Engineer: A tyrosine stands out from a helix of our target, an ATPase from Flavobacteriaceae, beside an aspartate and a patch of aromatic side chains. The target sequence is MESTDNSIVIQQIFDKPINIVWEAISNPKQMQQWFFEQIEDFKPEIGFKTSFVVTVEDRIYTHLWELTDVIPQKKIVYNWKYLEHQGNANVIFELFEVENKTKLVLTNLGLESFPNNIPEFTHQSCVDGWNYFIKNSLKNYLSQ

The starting design, a minibinder, is LERYLRAFAPFFTPEQQARLRRQAEAWFAENGEATPESLRRFFRENPSSIFQRAKVHRWLAAQ

The two are predicted to dock like this:
């Protein structure tokens, strides 16, 4: 039996060249359209930090992002945590050229470090969110 | 229930919409009528991601 693995790996091919997909995942004005509308600032630079708030009913989720690796047109790595909760995760966006299209691979590691009594932190909840963002939201954004 | 599921559809993938419908039909068979309040309870017991819940609850608050 494999260990209980809370990691997530999601892949999607987009009918766009790498430079277009890179801009969508690194330009804050674009990220506001498909990812989080609450994003105020983003620069694809190692060490860049930013935060923003998402509210669910009366609960507050202050996202704290720090970029720990950036390779232009190829890779962005986040340290991803919340002000209100213990734990931190890594989120990795990787781009690969496939002929004249782009494959994006999303990897989320370290989810087990978050509290296990919060419904939005379950593995399935996180999978649902990434599937929505990558396969629905970003796909639709890039198709317009 | 149907009107709510239709309103939530843009916040979910087609696969997630199908799962949500199955969960909601089972849950509301035991928990009564679909209202903004009972849907809040449904989503607390059948969670989705932070982002999707934020969208759902923002919509529910406007009803």
């Amino acid at each position: 039996m494999e260990s209980t693995d809370n990691s997530i790996v999601i892949q999607q091919i987009f009918d766009k060249p790498i430079n277009i997909v890179w801009e969508a995942i690194s330009n804050p004005k674009q990220m506001q359209q498909w990812f989080f509308e609450q994003i105020e600032d983003f620069k694809p630079e190692i060490g860049f930090k930013t935060s923003f708030v998402v509210t669910v009913e009366d609960r507050i989720y202050t996202h704290l992002w720090e970029l720990t690796d950036v390779i232009p047109q190829k890779k962005i790595v986040y340290n991803w945590k919340y002000l209100e909760h213990q734990g931190n995760a890594n989120v990795i966006f990787e781009l690969f050229e496939v002929e004249n299209k782009t494959k994006l691979v999303l990897t989320n590691l370290g989810l087990e470090s978050f509290p296990n009594n919060i419904p939005e932190f379950t593995h399935q909840s996180c999978v649902d969110g990434w599937n929505y963002f990558i396969k629905n939201s970003l796909k639709n954004y890039l198709s317009q | 229930l149907e009107r709510y599921l239709r309103a939530f559809a843009p916040f979910f993938t087609p696969e997630q919409q199908a799962r949500l419908r199955r969960q909601a039909e089972a849950w509301f068979a035991e928990n009564g009528e679909a209202t903004p309040e009972s849907l809040r309870r449904f989503f607390r017991e059948n969670p989705s991601s932070i982002f999707q819940r934020a969208k759902v609850h923002r919509w529910l608050a406007a009803q």

How do they meet?

Analyst: Every structure and binding outcome here is computed, with nothing measured. That tyrosine is the target's Tyr132, contacted by binder Thr13 and Phe51. The binder's fourth helix sets Ile50 among target Val54, Tyr61, Tyr82, Glu120 and Phe121, while its arginines pair with acidic target residues around the site. Each step is compared with the parent sequence, meaning the best design so far.

Engineer: What is the impact of changing binder Gln16 to His and Gln52 to Arg?

Analyst: Predicted binding strength falls sharply, and the complex has no reliable arrangement. In the parent, Gln16 on the second helix hydrogen-bonds to the backbone of target Asp128, while Gln52 on the fourth grazes Asp128, Gly129 and Tyr132. This step cannot separate the two replacements.

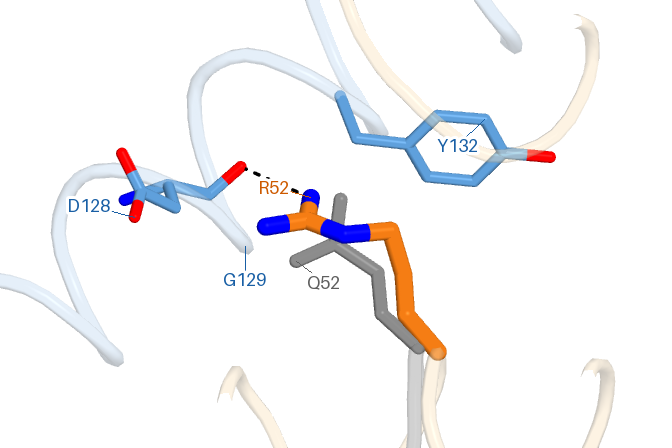
Gln52 to Arg near Asp128, Gly129 and Tyr132, with the old side chain gray, the new one orange and target residues blue. Here and below, any dashes link polar atoms that lie close in one sampled model; the text counts only contacts that most of the models share.

Engineer: Does binder Ile50 to Gln strengthen the hold?

Analyst: No, predicted binding gets weaker. Glutamine stays against target Tyr61 and Glu120 and hydrogen-bonds to Tyr82, but loses Val54 and Phe121, and contacts around Tyr132 reshuffle. A polar amide probably suits this largely hydrophobic patch less well, even with a hydrogen bond.

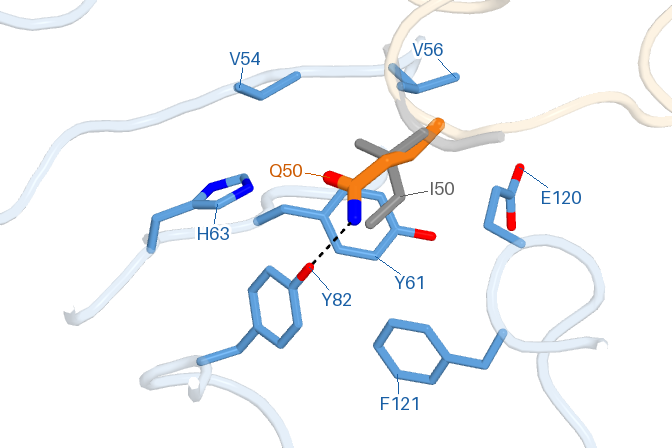
Ile50 to Gln among target Val54, Tyr61, Tyr82, Glu120 and Phe121.

Engineer: How would binding shift with binder His57 to Phe?

Analyst: It would probably strengthen, so this becomes the parent sequence. Histidine, on the fourth helix, rests against target Glu57, and phenylalanine reaches Val56 too. Binder Pro10 gains a backbone hydrogen bond to Tyr132, while Arg53 loses its salt bridge to Glu57. Covering the valine with a nonpolar ring plausibly helps outweigh that loss.

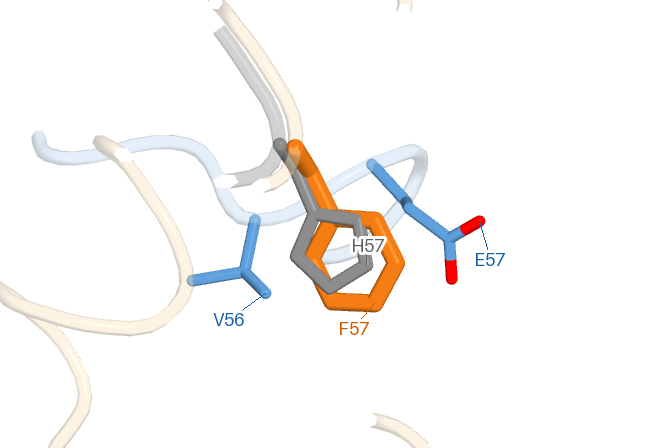
His57 to Phe beside target Val56 and Glu57.

Engineer: What is the effect of binder Pro47 to Lys with Arg53 to Phe?

Analyst: Predicted binding strength decreases. Loop residue Pro47 only brushes the target around Pro119, and lysine is similarly peripheral. Arg53 lies against target Val56 and forms a salt bridge with Glu120, whereas phenylalanine merely skims Val56. Binder Ser49 picks up Glu120, but Ile50 loses Val54. The missing salt bridge may matter, though either replacement could be responsible.

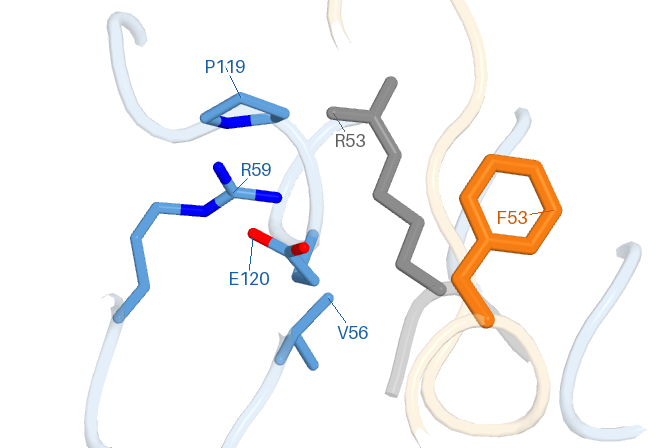
Arg53 to Phe near target Val56, Arg59, Pro119 and Glu120.

Engineer: Does binder Gln52 to Asn tighten binding?

Analyst: No, predicted binding is far weaker, with no dependable placement of the binder. Asparagine keeps the amide but is one carbon shorter. Glutamine's light contacts with target Asp128, Gly129 and Tyr132 do not explain so large a loss.

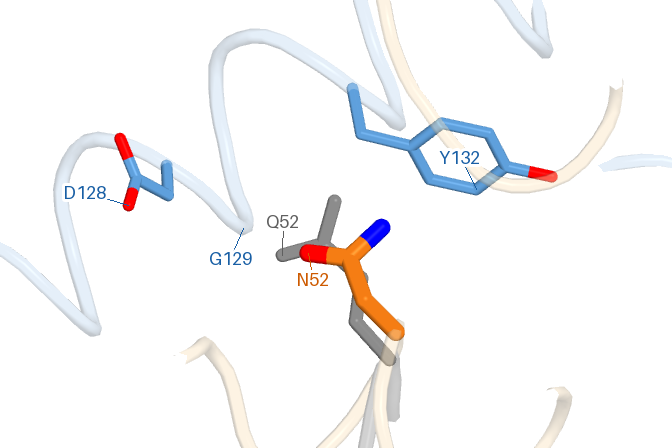
Gln52 to Asn near target Asp128, Gly129 and Tyr132.

Engineer: How would binding respond to binder Gln52 to Arg alone?

Analyst: It would likely weaken greatly, again without a settled complex. A positive charge near target Asp128 looks attractive, yet this replacement does severe harm even with Gln16 intact. Since shorter and longer side chains both fare badly, the spot may need glutamine's particular size and polarity.

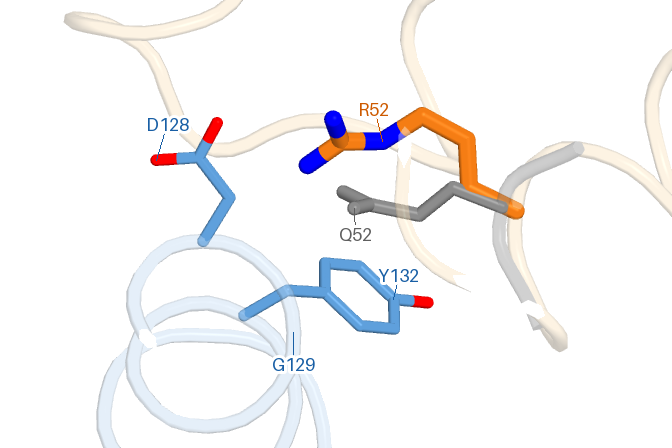
Gln52 to Arg beside target Asp128, Gly129 and Tyr132.

Engineer: What is the impact of binder Ser48 to Trp with Phe51 to Pro?

Analyst: Predicted binding strength increases greatly, and both enter the parent sequence. In the loop, Ser48's backbone hydrogen bond to target Ser125 gives way to tryptophan lying against Asp128. Phe51 touches target Phe36, Tyr132 and Phe133, while proline keeps only Phe133. Binder Gln52 and Lys55 now settle against Tyr132 as Thr13 leaves it, and Pro10's hydrogen bond moves to Asn136.

Tryptophan offers a broad surface, and proline may steady the start of the fourth helix while making room around Tyr132. Neither can be credited separately.

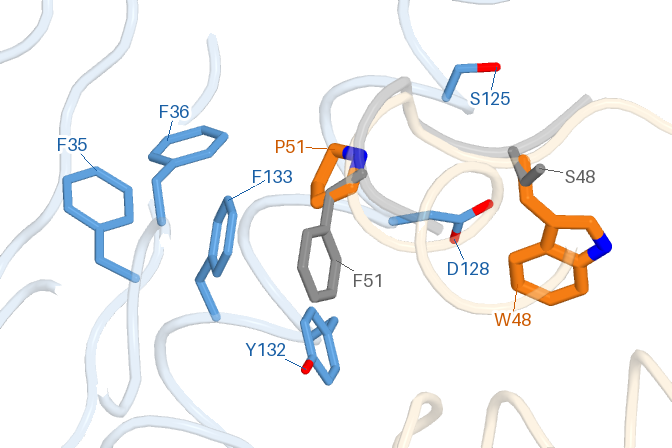
Phe51 to Pro and Ser48 to Trp near target Phe36, Ser125, Asp128, Tyr132 and Phe133.

Engineer: Do binder Gln16 to Arg and Phe57 to Lys strengthen the hold?

Analyst: No, predicted binding gets much weaker, and the binder's position becomes uncertain. The pair removes the amide bonded to target Asp128's backbone and the ring covering Val56 and Glu57. Placing positive charges near acidic residues apparently does not compensate, though the blame cannot be divided.

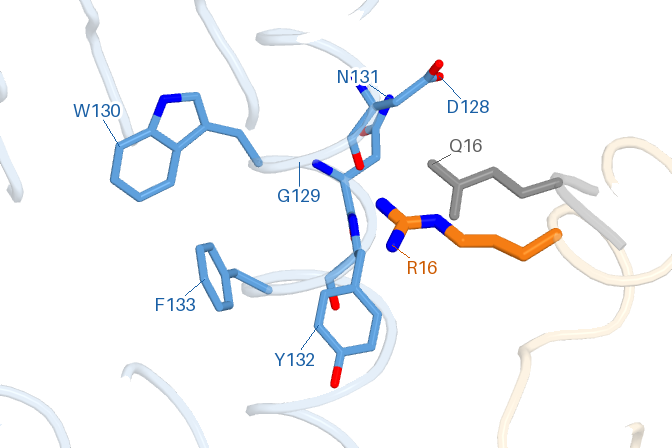
Gln16 to Arg, laid onto the earlier design's pose, near target Asp128, Asn131 and Tyr132.

Engineer: How would binding shift with binder Lys55 to Leu?

Analyst: It would probably not shift much, so lysine stays. Both side chains lean on target Tyr132 from the fourth helix, suggesting that this contact uses lysine's hydrocarbon stretch more than its charge.

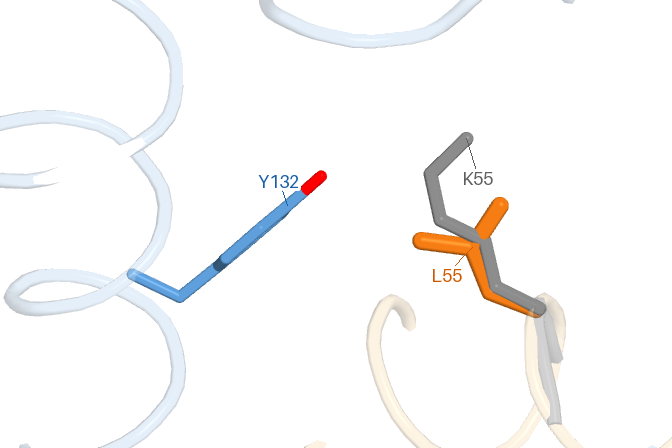
Lys55 to Leu against target Tyr132.

Engineer: What follows from binder Trp48 to Glu with Ile50 to Pro?

Analyst: Predicted binding strength drops steeply, leaving no trustworthy arrangement. Glutamate would put a negative charge where tryptophan covers target Asp128. Proline removes the branched side chain that meets Val54, Tyr61 and Tyr82, and may distort the backbone beside binder Pro51. Either could account for the loss.

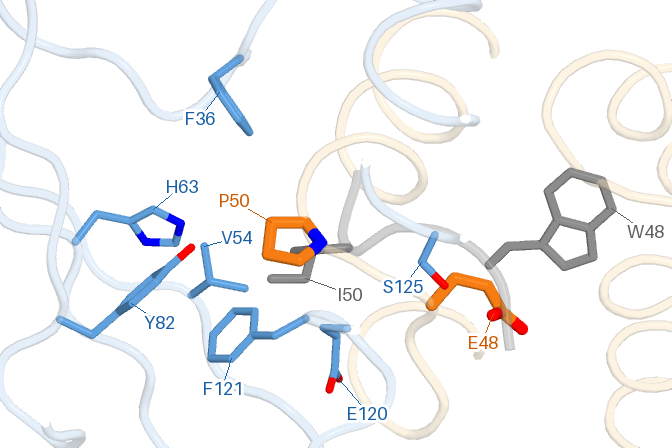
Ile50 to Pro and Trp48 to Glu near target Val54, Tyr82, Glu120 and Ser125.

Engineer: Do binder Arg44 to Asn and Ala54 to Arg improve the grip?

Analyst: No, predicted binding is much weaker, with no clear docking position. Arg44, on the third helix, forms a salt bridge with target Glu57 that asparagine cannot make. Ala54 sits just off the target strand from Val54 to Val56, where arginine might be crowded. Their effects are not separated.

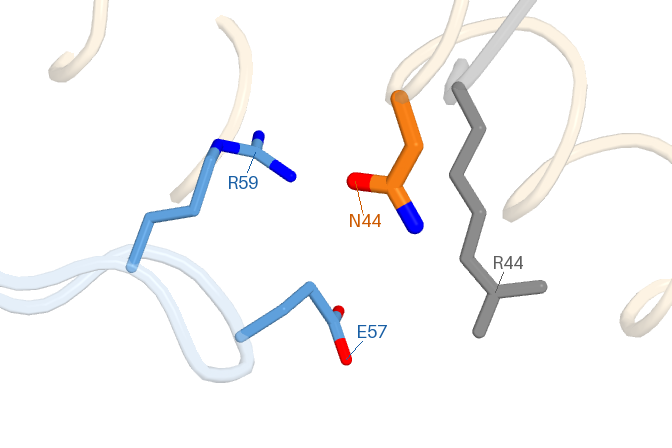
Arg44 to Asn near target Glu57 and Arg59.

Engineer: How would binding change with binder Arg19 to Met and Lys55 to Arg?

Analyst: It would likely weaken greatly, and the complex is poorly defined. Methionine cannot keep Arg19's salt bridge from the second helix to target Asp128. That is a plausible cause, but tolerance of leucine at binder position 55 does not show that a guanidinium group fits beside Tyr132.

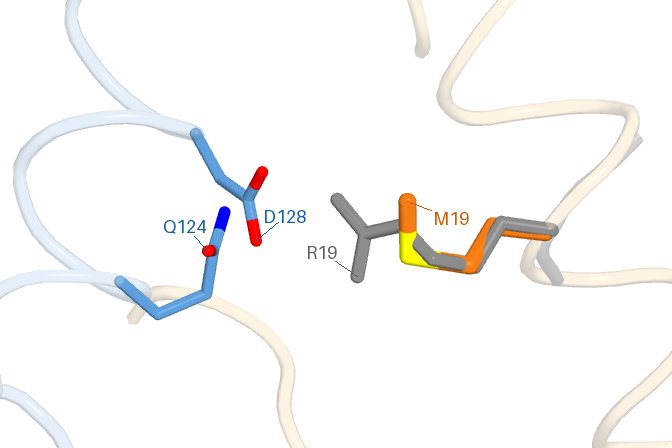
Arg19 to Met, laid onto the earlier design's pose, near target Gln124 and Asp128.

Engineer: What is the impact of binder Glu45 to Lys?

Analyst: Predicted binding strength is essentially unaffected, and the parent sequence stays. Neither side chain at this third-helix position makes lasting contact with the target, which probably explains why reversing the charge matters so little.

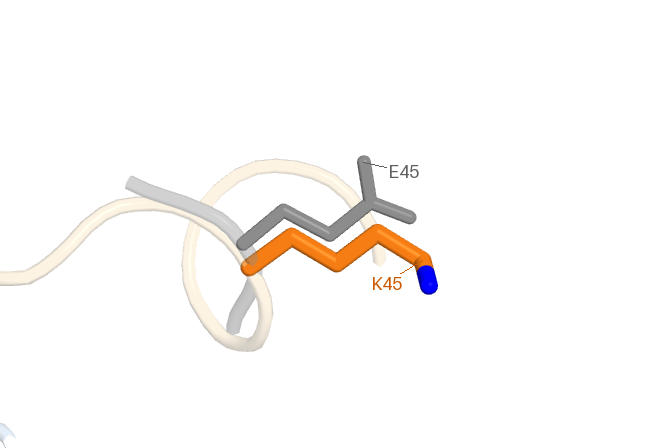
Glu45 to Lys, with no target residue close enough to draw.

Engineer: Do binder Ile50 to Tyr and Gln52 to Glu strengthen binding?

Analyst: No, predicted binding gets far weaker, without a credible placement. Tyrosine may be too bulky for isoleucine's place among target Val54, Tyr61 and Tyr82. Glutamate keeps the shape of the glutamine against Tyr132 but brings negative charge near Asp128. Either or both may be at fault.

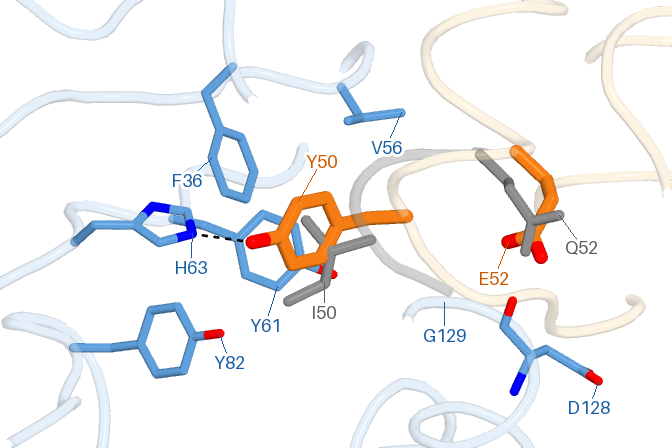
Ile50 to Tyr and Gln52 to Glu near target Tyr61, Tyr82, Asp128 and Gly129.

Engineer: How would binding shift with binder Phe11 to Ile and Gln16 to Arg?

Analyst: It would likely weaken a great deal, and no arrangement is convincing. Phe11, in a loop, only skims target Tyr132, while Gln16 bonds to Asp128's backbone. Every variant lacking Gln16 has fared badly, which hints that it matters, but each carries a second replacement.

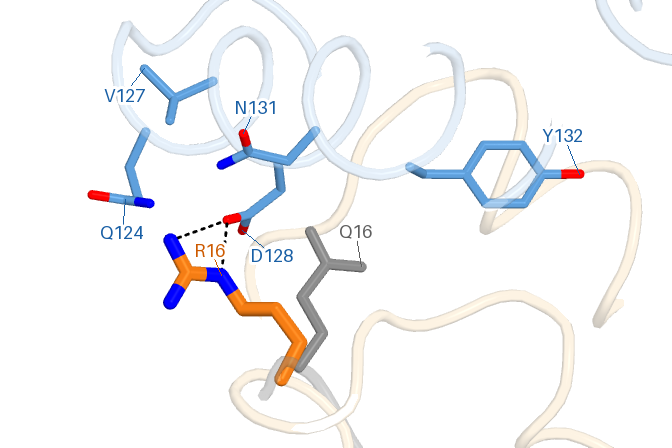
Gln16 to Arg near target Gln124, Asp128, Asn131 and Tyr132.

Engineer: What does binder Gln52 to Asn do now that Trp48 and Pro51 are present?

Analyst: Predicted binding strength again decreases sharply. Glutamine rests firmly against target Tyr132, whereas asparagine only grazes it and Asp128. Binder Ile50 loses Val54 and Tyr82, Arg53 loses its packing against Glu120, and Glu15 comes near the like-charged Asp128. This suggests that position 52 helps seat the whole helix.

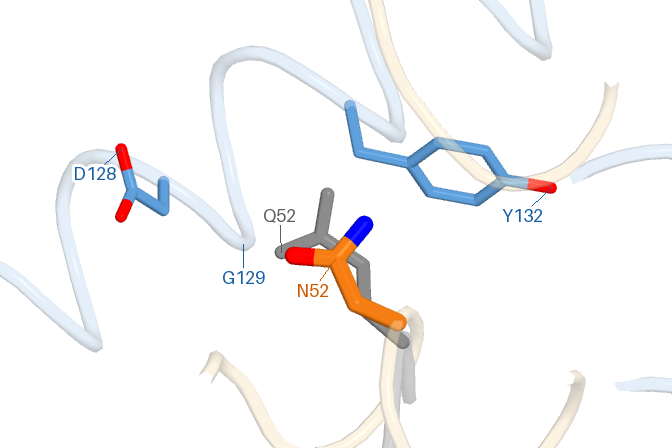
Gln52 to Asn beside target Asp128, Gly129 and Tyr132.

Engineer: Does binder Phe57 to Glu strengthen the hold?

Analyst: No, predicted binding gets much weaker, and the docking becomes unreliable. The ring covering target Val56 is gone, and a carboxylate would face the target's own Glu57. Lost nonpolar contact and charge repulsion probably both contribute.

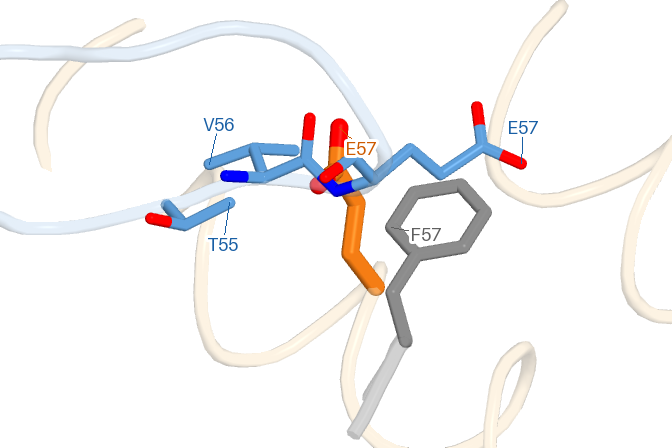
Phe57 to Glu, laid onto the earlier design's pose, near target Thr55, Val56 and Glu57.

Engineer: How would binding move with binder Phe11 to Leu and Phe57 to Trp?

Analyst: It would likely weaken. Leucine, like phenylalanine, only brushes target Tyr132, and now Asn136 as well. Tryptophan keeps Glu57 but misses Val56, and binder Lys55 loses Tyr132. The larger ring may fit less well, although leucine could share the blame.

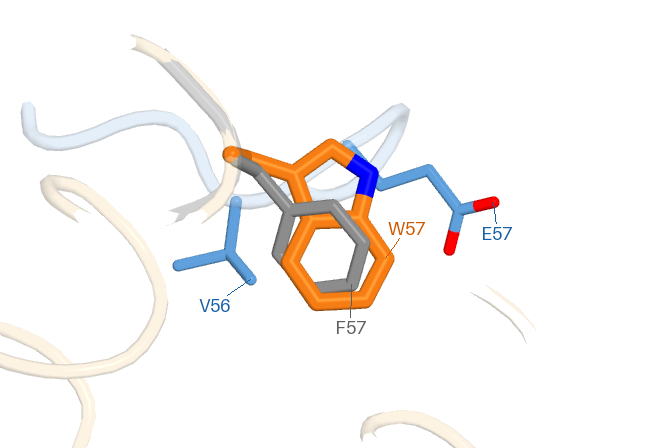
Phe57 to Trp beside target Val56 and Glu57.

Engineer: What is the impact of binder Pro10 to Ser?

Analyst: Predicted binding strength is about the same, so proline stays. This loop residue hydrogen-bonds to target Asn136 through its backbone, and serine does likewise, so the side chain seems to matter little.

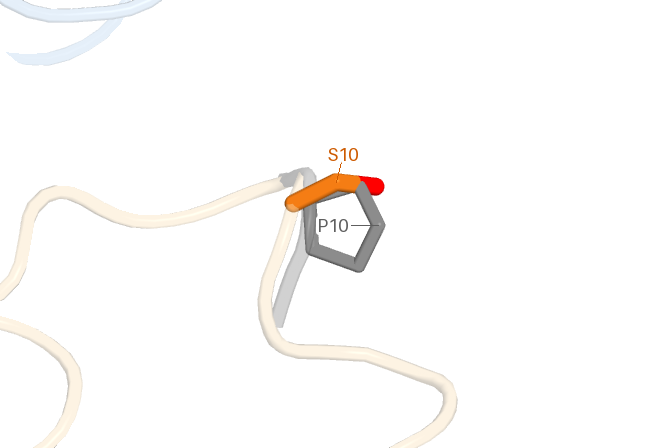
Pro10 to Ser, with no target residue close enough to draw.

Engineer: Which design comes out best overall?

Analyst: The one carrying His57 to Phe, Ser48 to Trp and Phe51 to Pro. It is predicted to bind far better than the start, with a confidently modelled interface. Its sequence is LERYLRAFAPFFTPEQQARLRRQAEAWFAENGEATPESLRRFFRENPWSIPQRAKVFRWLAAQ

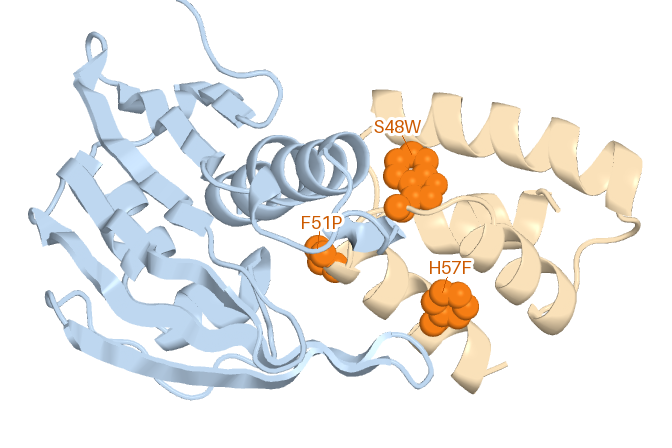
The whole final complex, with the target pale blue, the binder pale orange and the side chains that differ from the start as orange spheres.

Engineer: What does this target want from a binder?

Analyst: The predictions favor a closely fitted fourth helix. That means hydrophobic Ile50 among target Val54, Tyr61 and Tyr82, Gln52 against Tyr132, and Phe57 over Val56 and Glu57. They favor Trp48 and Pro51 as a pair, against Asp128 and Phe133 respectively. Binder position 55 accepts lysine or leucine beside Tyr132, and positions 10 and 45 tolerate the replacements tried.

Around that core, they favor keeping binder Gln16 and Arg19 at target Asp128, Arg44 at Glu57 and Arg53 at Glu120, though this evidence comes only from paired replacements. Binder Arg58 also pairs with Glu37 but is untested.

They argue against polar glutamine at binder position 50, shorter or charged side chains at 52, and an acid at 57. Although the site is rich in acidic residues, none of the added positive charges comes with a predicted gain, so a side chain's fit appears to matter more than simply opposing the target's charge.